The starting design was a 123-residue nanobody (VHH) modelled against proteasome assembly chaperone 4 from Polyneoptera, or possibly one domain of it. Residues are numbered sequentially along each chain, not by an antibody scheme.

Target sequence: MDISATPCKGPNSGMEQFSSLSLSDGPASIEYTQPSIKIHSFSTEVGETRVQFQVLKMNNSIFLWIGSRTEPTFDDLSVAVNSKYDNLPVSSRLFGNTSDLTSSNLSMRLVKRLGKPVYVSLNVPADRLFLNAIELRLQQETKAHPEKFGC

Starting nanobody: QVQLQESGGGLVQAGGSLRVSCAASGRISSRWIRAWFRQAPGKEREFLAAMFPKGIAEYGDSVRGRFTISRDYAKNSVDLQLDGLRPEDTAVYYCAALDFFRPYPSGEELFYWGQGTQVTVSS

Here is the predicted structure of the unmutated complex.
């Protein structure tokens, strides 16, 4: 399953802004209101484990946390961006097990689909069963709700 | 349960520097994302910087190289050092905090926001 094979819409479809501005009754003055930021959450079952996905859209990037619903942790983080020259993804491990490239690889595949920087934190086992389920669920969710991923 | 209070705003001349601070009270830990945003009149809110757990910092493109996010342990605050200020940096600066690394229902409003502090940069 390759989430990177189906890029979402082009850059124009990602015109959402990180803002919840409301117009006031006043003339051209926009109210200085506190922004509203919401997490997109979804889950999938892998064996007896319920795996939680949480997506935070930032101004020009996506933060994806993947973890256990019952024992949540934050032990891994990678980021990927498209290279300016060839529009191919490059990634960096920010912390976690340096011999485990799973979140780096996932972040690169997501950059190819989403067209913007993606941070991935993967906090469940990195075996084939979990990874297959995770990639399938991400492919389904990015197809069903592209606006939640900035598309 | 979490309250954020910004301080350190004020009037400064172009090219000057200012430090804004965000004190937090209540049930907040080093696991929380701490962030700074700003909003100018007639503009949408703009992300400036975030401090993730374990000291990881992320910056918005417009401020990379000029602004620095840091933790001040003596004040128990997360600060944003604003250098090379320009008139277009004039805005209300907001800090925010989020306990992102636990499960939430979709669509929940999760950031705690401060009340904001005004930064004004004169020509």
């Amino acid at each position: 399953m390759d989430i990177s094979a189906t890029p979402c819409k082009g850059p124009n479809s990602g015109m959402e802004q990180f803002s919840s501005l409301s117009l006031s009754d006043g003339p051209a003055s926009i109210e200085y209101t506190q922004p509203s930021i919401k997490i997109h959450s979804f889950s999938t079952e892998v064996g007896e484990t319920r795996v939680q996905f949480q997506v935070l859209k930032m101004n020009n990037s996506i933060f994806l946390w993947i973890g256990s619903r019952t024992e949540p942790t934050f032990d891994d983080l990678s980021v990927a961006v498209n290279s300016k020259y060839d529009n191919l993804p490059v990634s960096s491990r920010l912390f976690g097990n340096t011999s485990d490239l799973t979140s780096s690889n996932l972040s690169m595949r997501l950059v190819k689909r989403l067209g913007k920087p993606v941070y991935v934190s993967l906090n469940v086992p990195a075996d084939r069963l979990f990874l297959n389920a995770i990639e399938l669920r991400l492919q389904q969710e990015t197809k069903a709700h592209p606006e939640k991923f900035g598309c | 349960q979490v309250q954020l209070q910004e301080s350190g705003g004020g009037l400064v001349q172009a090219g000057g520097s200012l430090r804004v601070s965000c004190a937090a009270s209540g049930r907040i830990s080093s696991r929380w994302i701490r962030a700074w945003f700003r909003q100018a009149p007639g503009k949408e809110r703009e992300f400036l910087a975030a401090m993730f757990p374990k000291g990881i910092a992320e910056y918005g493109d417009s401020v990379r190289g000029r602004f620095t996010i840091s933790r001040d342990y003596a004040k128990n605050s997360v600060d944003l050092q604003l250098d090379g200020l320009r008139p277009e940096d004039t805005a209300v600066y907001y800090c925010a905090a989020l306990d992102f690394f636990r499960p939430y229902p979709s669509g929940e409003e999760l950031f705690y926001w401060g009340q904001g502090t005004q930064v004004t940069v004169s020509s």

All structures and binding outcomes described here were computed, and none was measured.

The nanobody laid its CDR3 loop along the target's strands. Binder Phe100 and Phe101 rested on a largely hydrophobic surface that included target Ile39, Leu56, Phe63, Trp65 and Phe74, while the CDR3 backbone hydrogen-bonded to target Ile39, Ser41, Gln52 and Gln54. CDR2 reached target Phe63, Phe95 and Tyr119, and the framework met the stretch from target Tyr32 to Ile37. Each mutant was made from, and compared with, the best design so far, called the parent.

The first mutant had isoleucine in place of Arg102, arginine in place of Tyr104 and aspartate in place of Ser106, all in CDR3. Predicted binding was improved. Positions 102 and 104 kept their backbone hydrogen bonds, and Arg104 added packing against target Gln54. Asp106 retained the serine's bonds to target His40 and Ser41 and also packed on the histidine. Elsewhere, binder Phe100 reached target Val55, and binder Glu108 formed a backbone bond with target Ile39. No single edit could be credited, and all three were carried into the new parent.

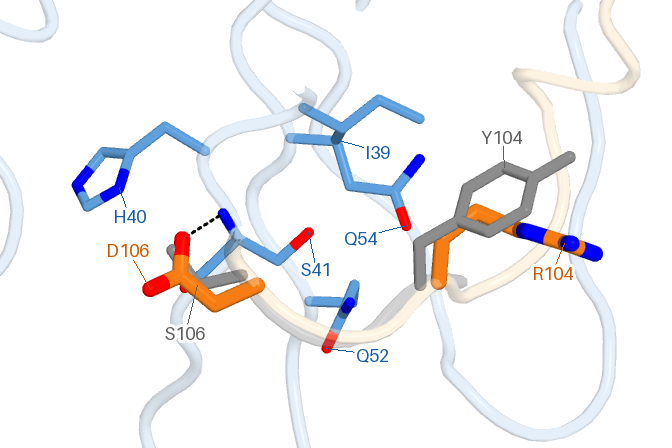
Arginine in place of Tyr104 and aspartate in place of Ser106, with old side chains in gray, new ones in orange and target Ile39, His40, Ser41, Gln52 and Gln54 in blue. The close-ups each come from a single predicted structure, whose polar contacts are dashed; only those that persist from model to model count as bonds in the text.

With leucine in place of Phe101 in CDR3, the modelled interaction became much weaker. The phenylalanine had spanned target Phe63, Trp65 and Phe74, whereas leucine touched only Trp65 and Pro72, and the pose shifted. In this parent, the larger ring was probably needed to cover the aromatic patch.

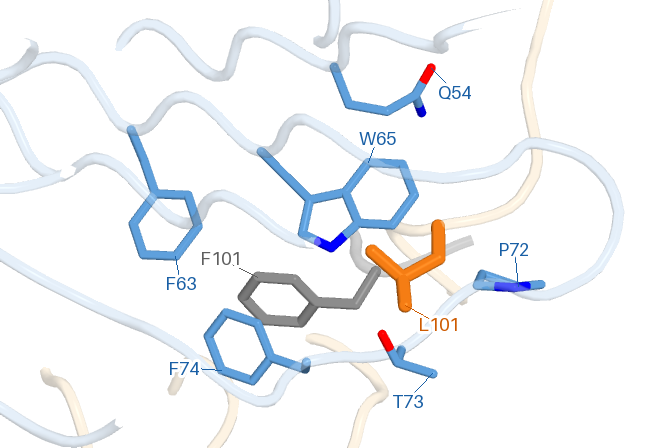
Leucine in place of Phe101, with target Phe63, Trp65, Pro72 and Phe74.

Leucine in place of Gly107, further along CDR3, greatly reduced predicted binding. The glycine had made a backbone-to-backbone hydrogen bond with target Ile39, but leucine held no lasting contact, and binder Arg104 lost its bond to target Ser41. Glycine may have permitted a bend or close approach that a bulky side chain could not.

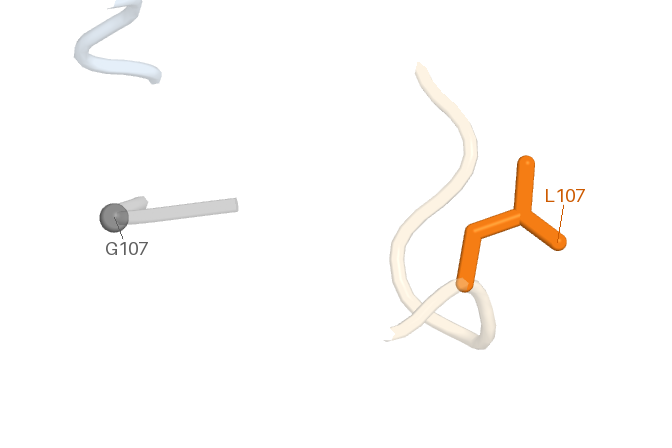
Leucine in place of Gly107, with no target residue near enough to show.

A mutant with lysine in place of the neighbouring Glu108 was expected to be a far weaker binder. The backbone bond from this position to target Ile39 gave way to a marginal contact. Since that bond did not involve the side chain, the charge reversal may have acted indirectly, by changing how the loop sat.

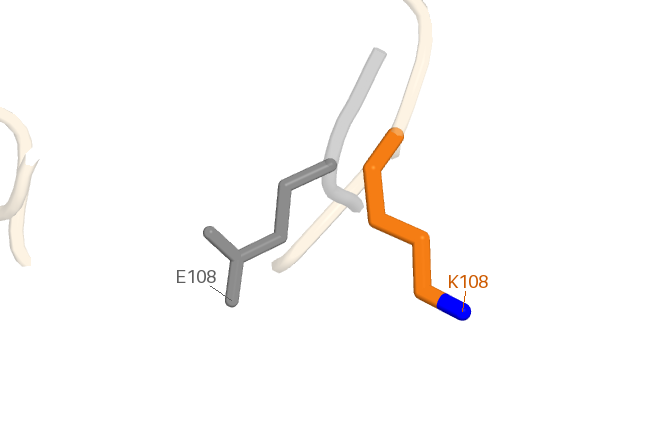
Lysine in place of Glu108, with no target residue within drawing range.

Threonine in place of Ile28 and methionine in place of Arg34, both in CDR1, were combined with leucine in place of Phe101. Predicted binding fell sharply. Neither CDR1 position had a persistent target contact before or after. Leu101 kept target Trp65 and Phe74 but lost Phe63, and binder Ile102 lost its backbone bond to target Gln54. The leucine alone had already been costly in this parent, so the effect of the CDR1 edits remained unknown.

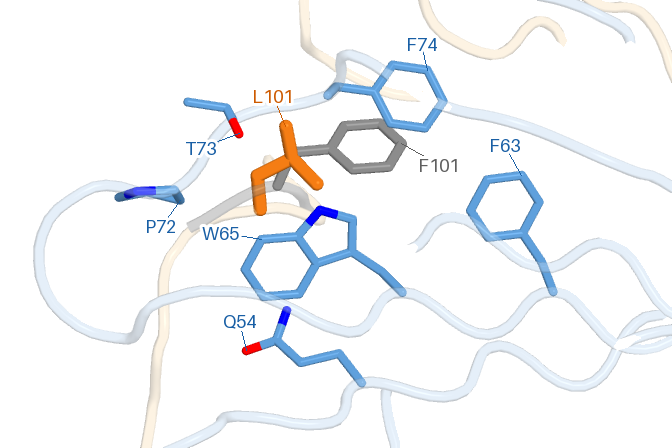
Leucine in place of Phe101, with target Gln54, Phe63, Trp65 and Phe74.

Glycine in place of Lys54, in CDR2, made the modelled interaction stronger. The lysine had packed against target Phe95, while glycine only grazed target Phe74 and Leu77. The binder moved, bringing its Arg31 onto target Phe74, its Ile33 onto target Leu56 and its Ile56 onto target Phe63, which binder Phe52 and Phe101 no longer touched. Removing a long, charged side chain from hydrophobic surroundings apparently let CDR1 and CDR2 settle more favorably. This mutant became the parent.

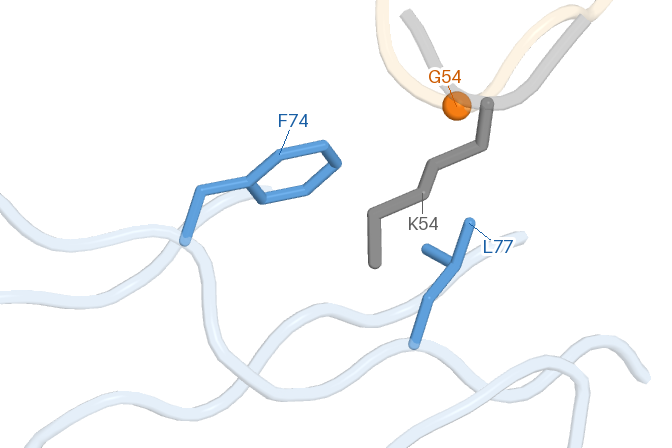
Glycine in place of Lys54, with target Phe74 and Leu77.

Arginine in place of Phe100, in CDR3, gave a much weaker predicted binder. The ring had lain among target Ile39, Gln54, Leu56, Phe63 and Trp65, and with arginine the complex could not be placed reliably at all. A charged group was presumably a poor match for so hydrophobic a site.

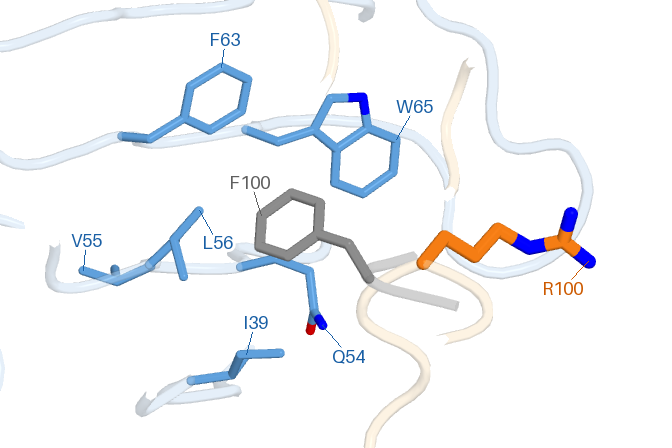
Arginine in place of Phe100, laid onto the parent's pose, with target Ile39, Leu56, Phe63 and Trp65.

Predicted binding was reduced by asparagine in place of Asp106. In the current parent, the aspartate hydrogen-bonded to target His40 and formed a salt bridge with Lys148 on a target helix. Asparagine, similar in size but neutral, sustained neither contact, which suggested that the negative charge helped hold this part of CDR3.

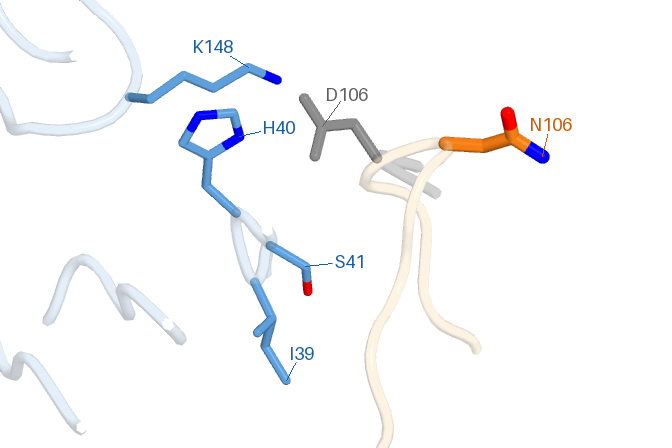
Asparagine in place of Asp106, with target His40, Ser41 and Lys148.

With arginine in place of Glu58, in CDR2, predicted binding was greatly reduced. The glutamate had packed on target Met58 and Asn59 and hydrogen-bonded to target Ser61 and the backbone of Asn59 and Asn60. Arginine engaged target Tyr119 instead, the pose changed, and the packing by binder Arg31 and Ile33 was lost. The target's turn seemed better served by a hydrogen-bond acceptor than by a long, positive donor.

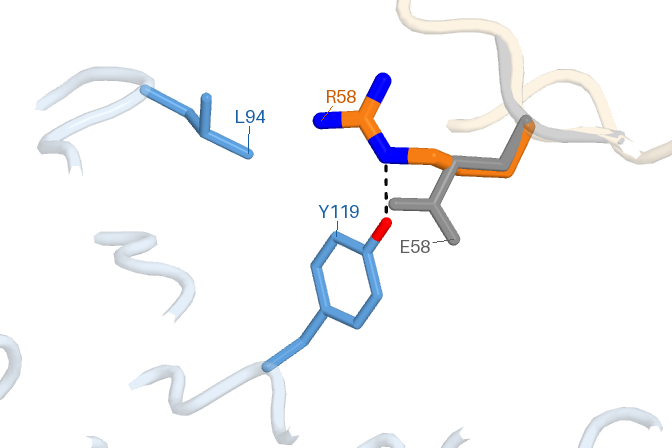
Arginine in place of Glu58, with target Leu94 and Tyr119.

Tyrosine in place of Ile56, also in CDR2, left the modelled interaction far weaker. Isoleucine had fitted against target Met58, Phe63 and Tyr119, but tyrosine found no stable contact. The binder was displaced, and its Ile33 and Phe52 left target Leu56. The ring was probably too large for the space.

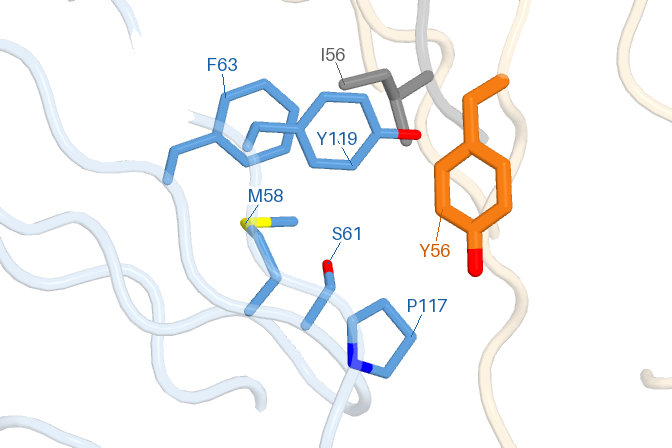
Tyrosine in place of Ile56, with target Met58, Phe63 and Tyr119.

The mutant with tryptophan in place of Leu98, near the start of CDR3, was expected to bind much more weakly. Tryptophan kept the contact with target Ile39 and added target Leu56. However, the pose shifted, binder Ile33 and Phe52 lost that same leucine, and binder Arg31 left target Phe74. The added bulk appeared to crowd out existing packing.

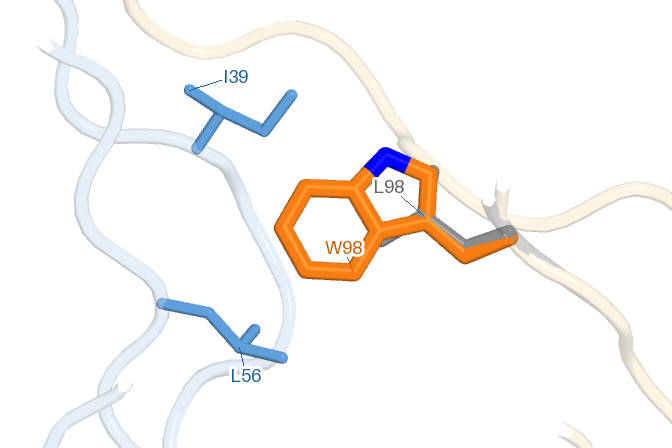
Tryptophan in place of Leu98, with target Ile39 and Leu56.

Leucine in place of Phe101 was then tried in the parent carrying Gly54, and predicted binding was improved. Here the phenylalanine had touched only target Trp65 and Phe74. Leucine packed on Trp65 and Pro72, while binder Pro53 gained target Phe63 and binder Phe100 regained target Val55. The contrast with the earlier leucine mutants suggested that the ring became dispensable once it no longer covered Phe63 and CDR1 had reached Phe74. The edit was carried forward into a new parent.

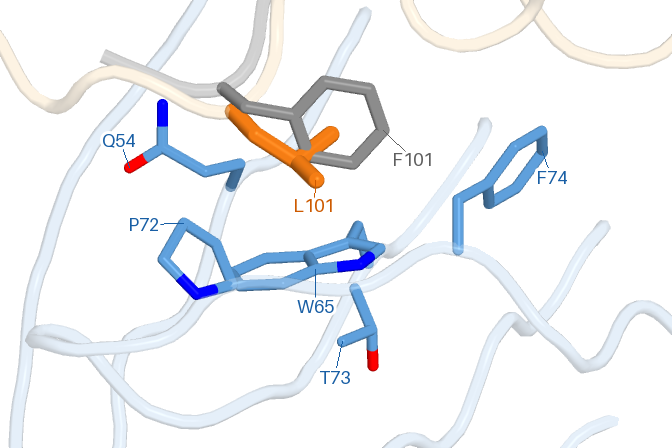
Leucine in place of Phe101, with target Trp65, Pro72 and Phe74.

Histidine in place of Arg31, in CDR1, left predicted binding essentially unchanged. Both residues packed on target Phe74, but only arginine hydrogen-bonded to the backbone of target Pro72, so that bond seemed to contribute little. The parent kept its arginine.

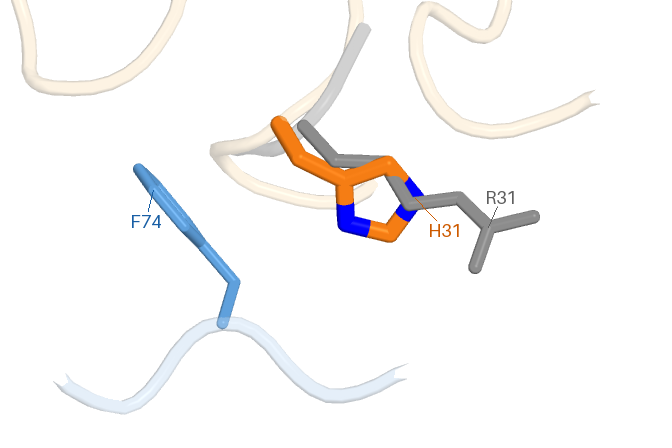
Histidine in place of Arg31, with target Phe74.

Another mutant had leucine in place of Phe52 in CDR2, leucine in place of Phe100 and arginine in place of Ile102. The modelled interaction weakened greatly. In an altered pose, Leu52 traded target Ile37 for Phe63, and Leu100 lost packing on target Gln54, Val55, Leu56 and Trp65. Arg102 lacked the backbone bond to Gln54, although arginine had made it in the starting design. The cost could not be divided among the edits.

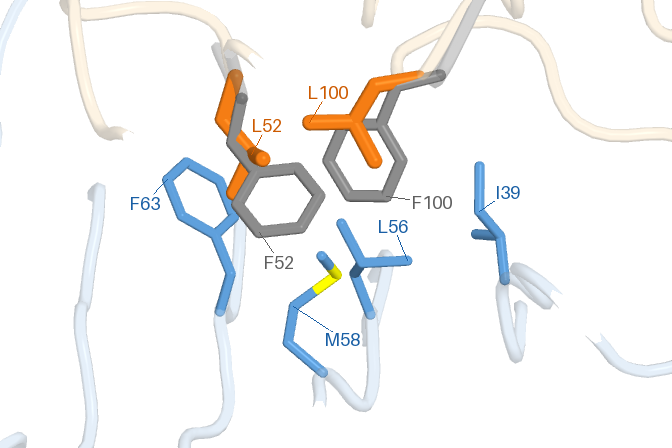
Leucine in place of both Phe52 and Phe100, with target Ile39, Leu56, Met58 and Phe63.

Glutamine in place of Ile102 lowered predicted binding by a wide margin. The backbone bond to target Gln54 faded to a faint contact, and binder Phe100 and Pro103 lost target Val55 and Gln52, respectively. Isoleucine had made no side-chain contact with the target, so its branched side chain may have helped by steadying the loop.

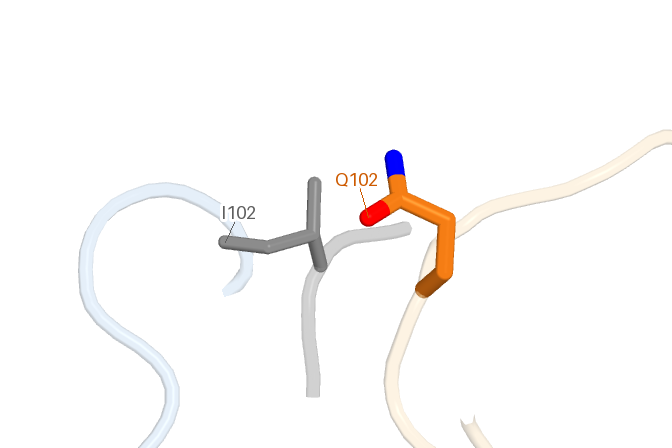
Glutamine in place of Ile102, with no target residue close enough to appear.

Glutamine in place of Gly54 and lysine in place of Tyr59, in CDR2, together with methionine in place of Glu109, in CDR3, produced a far weaker predicted binder. Gln54 packed on target Leu77 and Phe95, and Lys59 gained a backbone bond to target Asn59. Met109 still packed on target Ile39 but bonded to the backbone of Ile37 rather than Ile39. The pose moved, and binder Ile33 lost target Ile37 and Leu56. Restoring a side chain at position 54 may have undone the glycine's benefit, although this mutant did not isolate that effect.

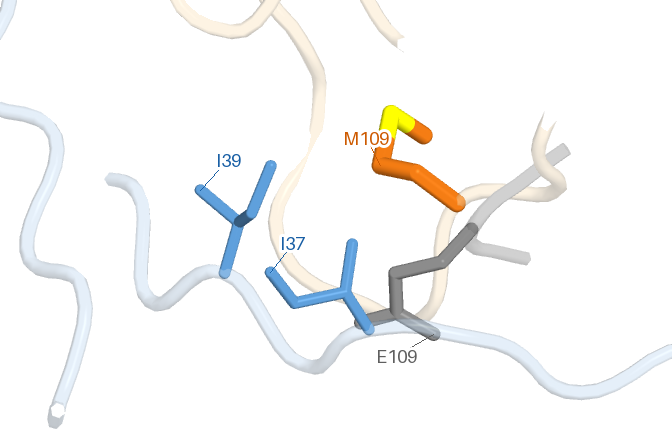
Methionine in place of Glu109, with target Ile37 and Ile39.

With leucine in place of Phe100 as the only edit, predicted binding was strongly reduced. Leucine kept the backbone bond to target Gln54 and packed on Leu56 and Phe63, but it missed Ile39, Val55 and Trp65, and the pose shifted. Hydrophobicity alone was apparently not enough for a site that the ring had filled more completely.

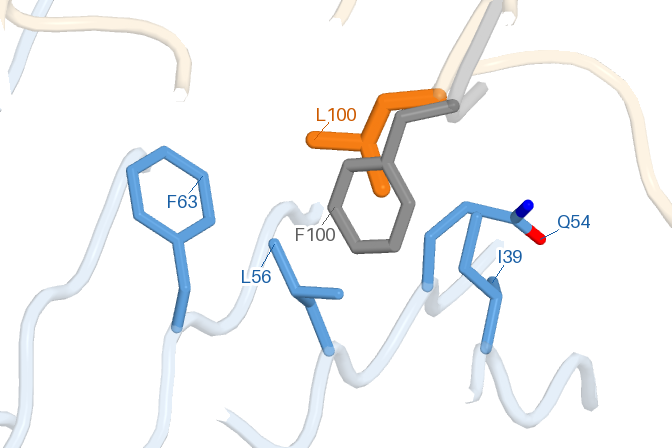
Leucine in place of Phe100, with target Ile39, Gln54, Leu56 and Phe63.

A mutant with leucine in place of Phe52, asparagine in place of Glu58 and leucine in place of Phe100 was expected to be a weaker binder. Leu52 again exchanged target Ile37 for Phe63, Asn58 touched target Met58 but lost Asn59, and Leu100 packed only on target Ile39 and Phe63. The pose shifted, taking binder Pro53 and Ile56 off target Phe63. The contacts did not explain why the loss was milder than with Leu100 alone.

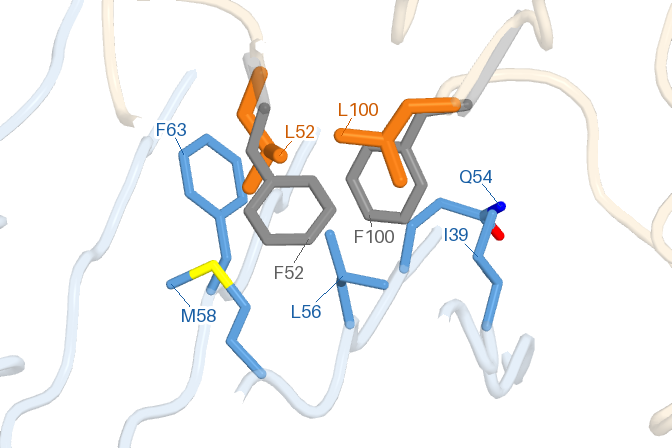
Leucine in place of both Phe52 and Phe100, with target Ile39, Gln54, Leu56, Met58 and Phe63.

The best design overall differed from the start by Gly54, Leu101, Ile102, Arg104 and Asp106. It had a confidently modelled interface and was predicted to bind far more strongly than the starting nanobody.

Final nanobody: QVQLQESGGGLVQAGGSLRVSCAASGRISSRWIRAWFRQAPGKEREFLAAMFPGGIAEYGDSVRGRFTISRDYAKNSVDLQLDGLRPEDTAVYYCAALDFLIPRPDGEELFYWGQGTQVTVSS

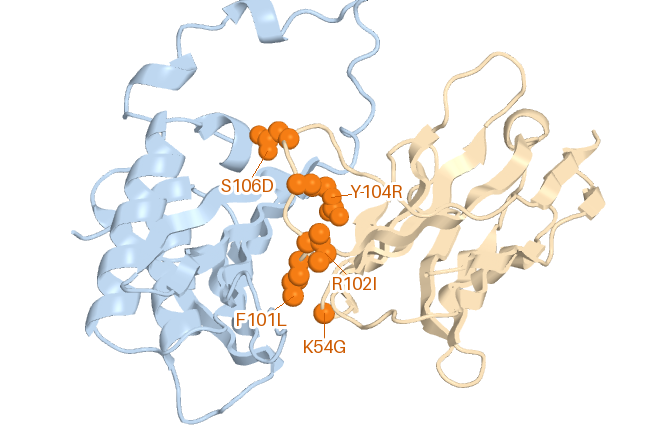
The whole final complex, with the target in pale blue, the binder in pale orange and the side chains that differ from the start as orange spheres.

For this target, the predictions favored close-fitting hydrophobic cover of the surface formed by its Ile37, Ile39, Leu56, Met58, Phe63 and Trp65. Binder Phe100 was central, and neither leucine nor arginine could stand in for it. Around it, the models preferred medium-sized aliphatic residues at binder positions 56 and 98, and glycine at 54. Leucine at 101 was favored only in the pose that followed that glycine, while position 31 accepted arginine or histidine against target Phe74. At the polar margins, the predictions favored binder Asp106 facing target His40 and Lys148, and binder Glu58 facing the turn at target Asn59. They also favored keeping CDR3 hydrogen-bonded to target Ile39, Ser41 and Gln54, with Ile102, Gly107 and Glu108 probably supporting the loop's shape. The edits to avoid, by these predictions, were added bulk at binder positions 56, 98 or 107, positive charge at 58, 100 or 108, glutamine at 102, and loss of the negative charge at 106.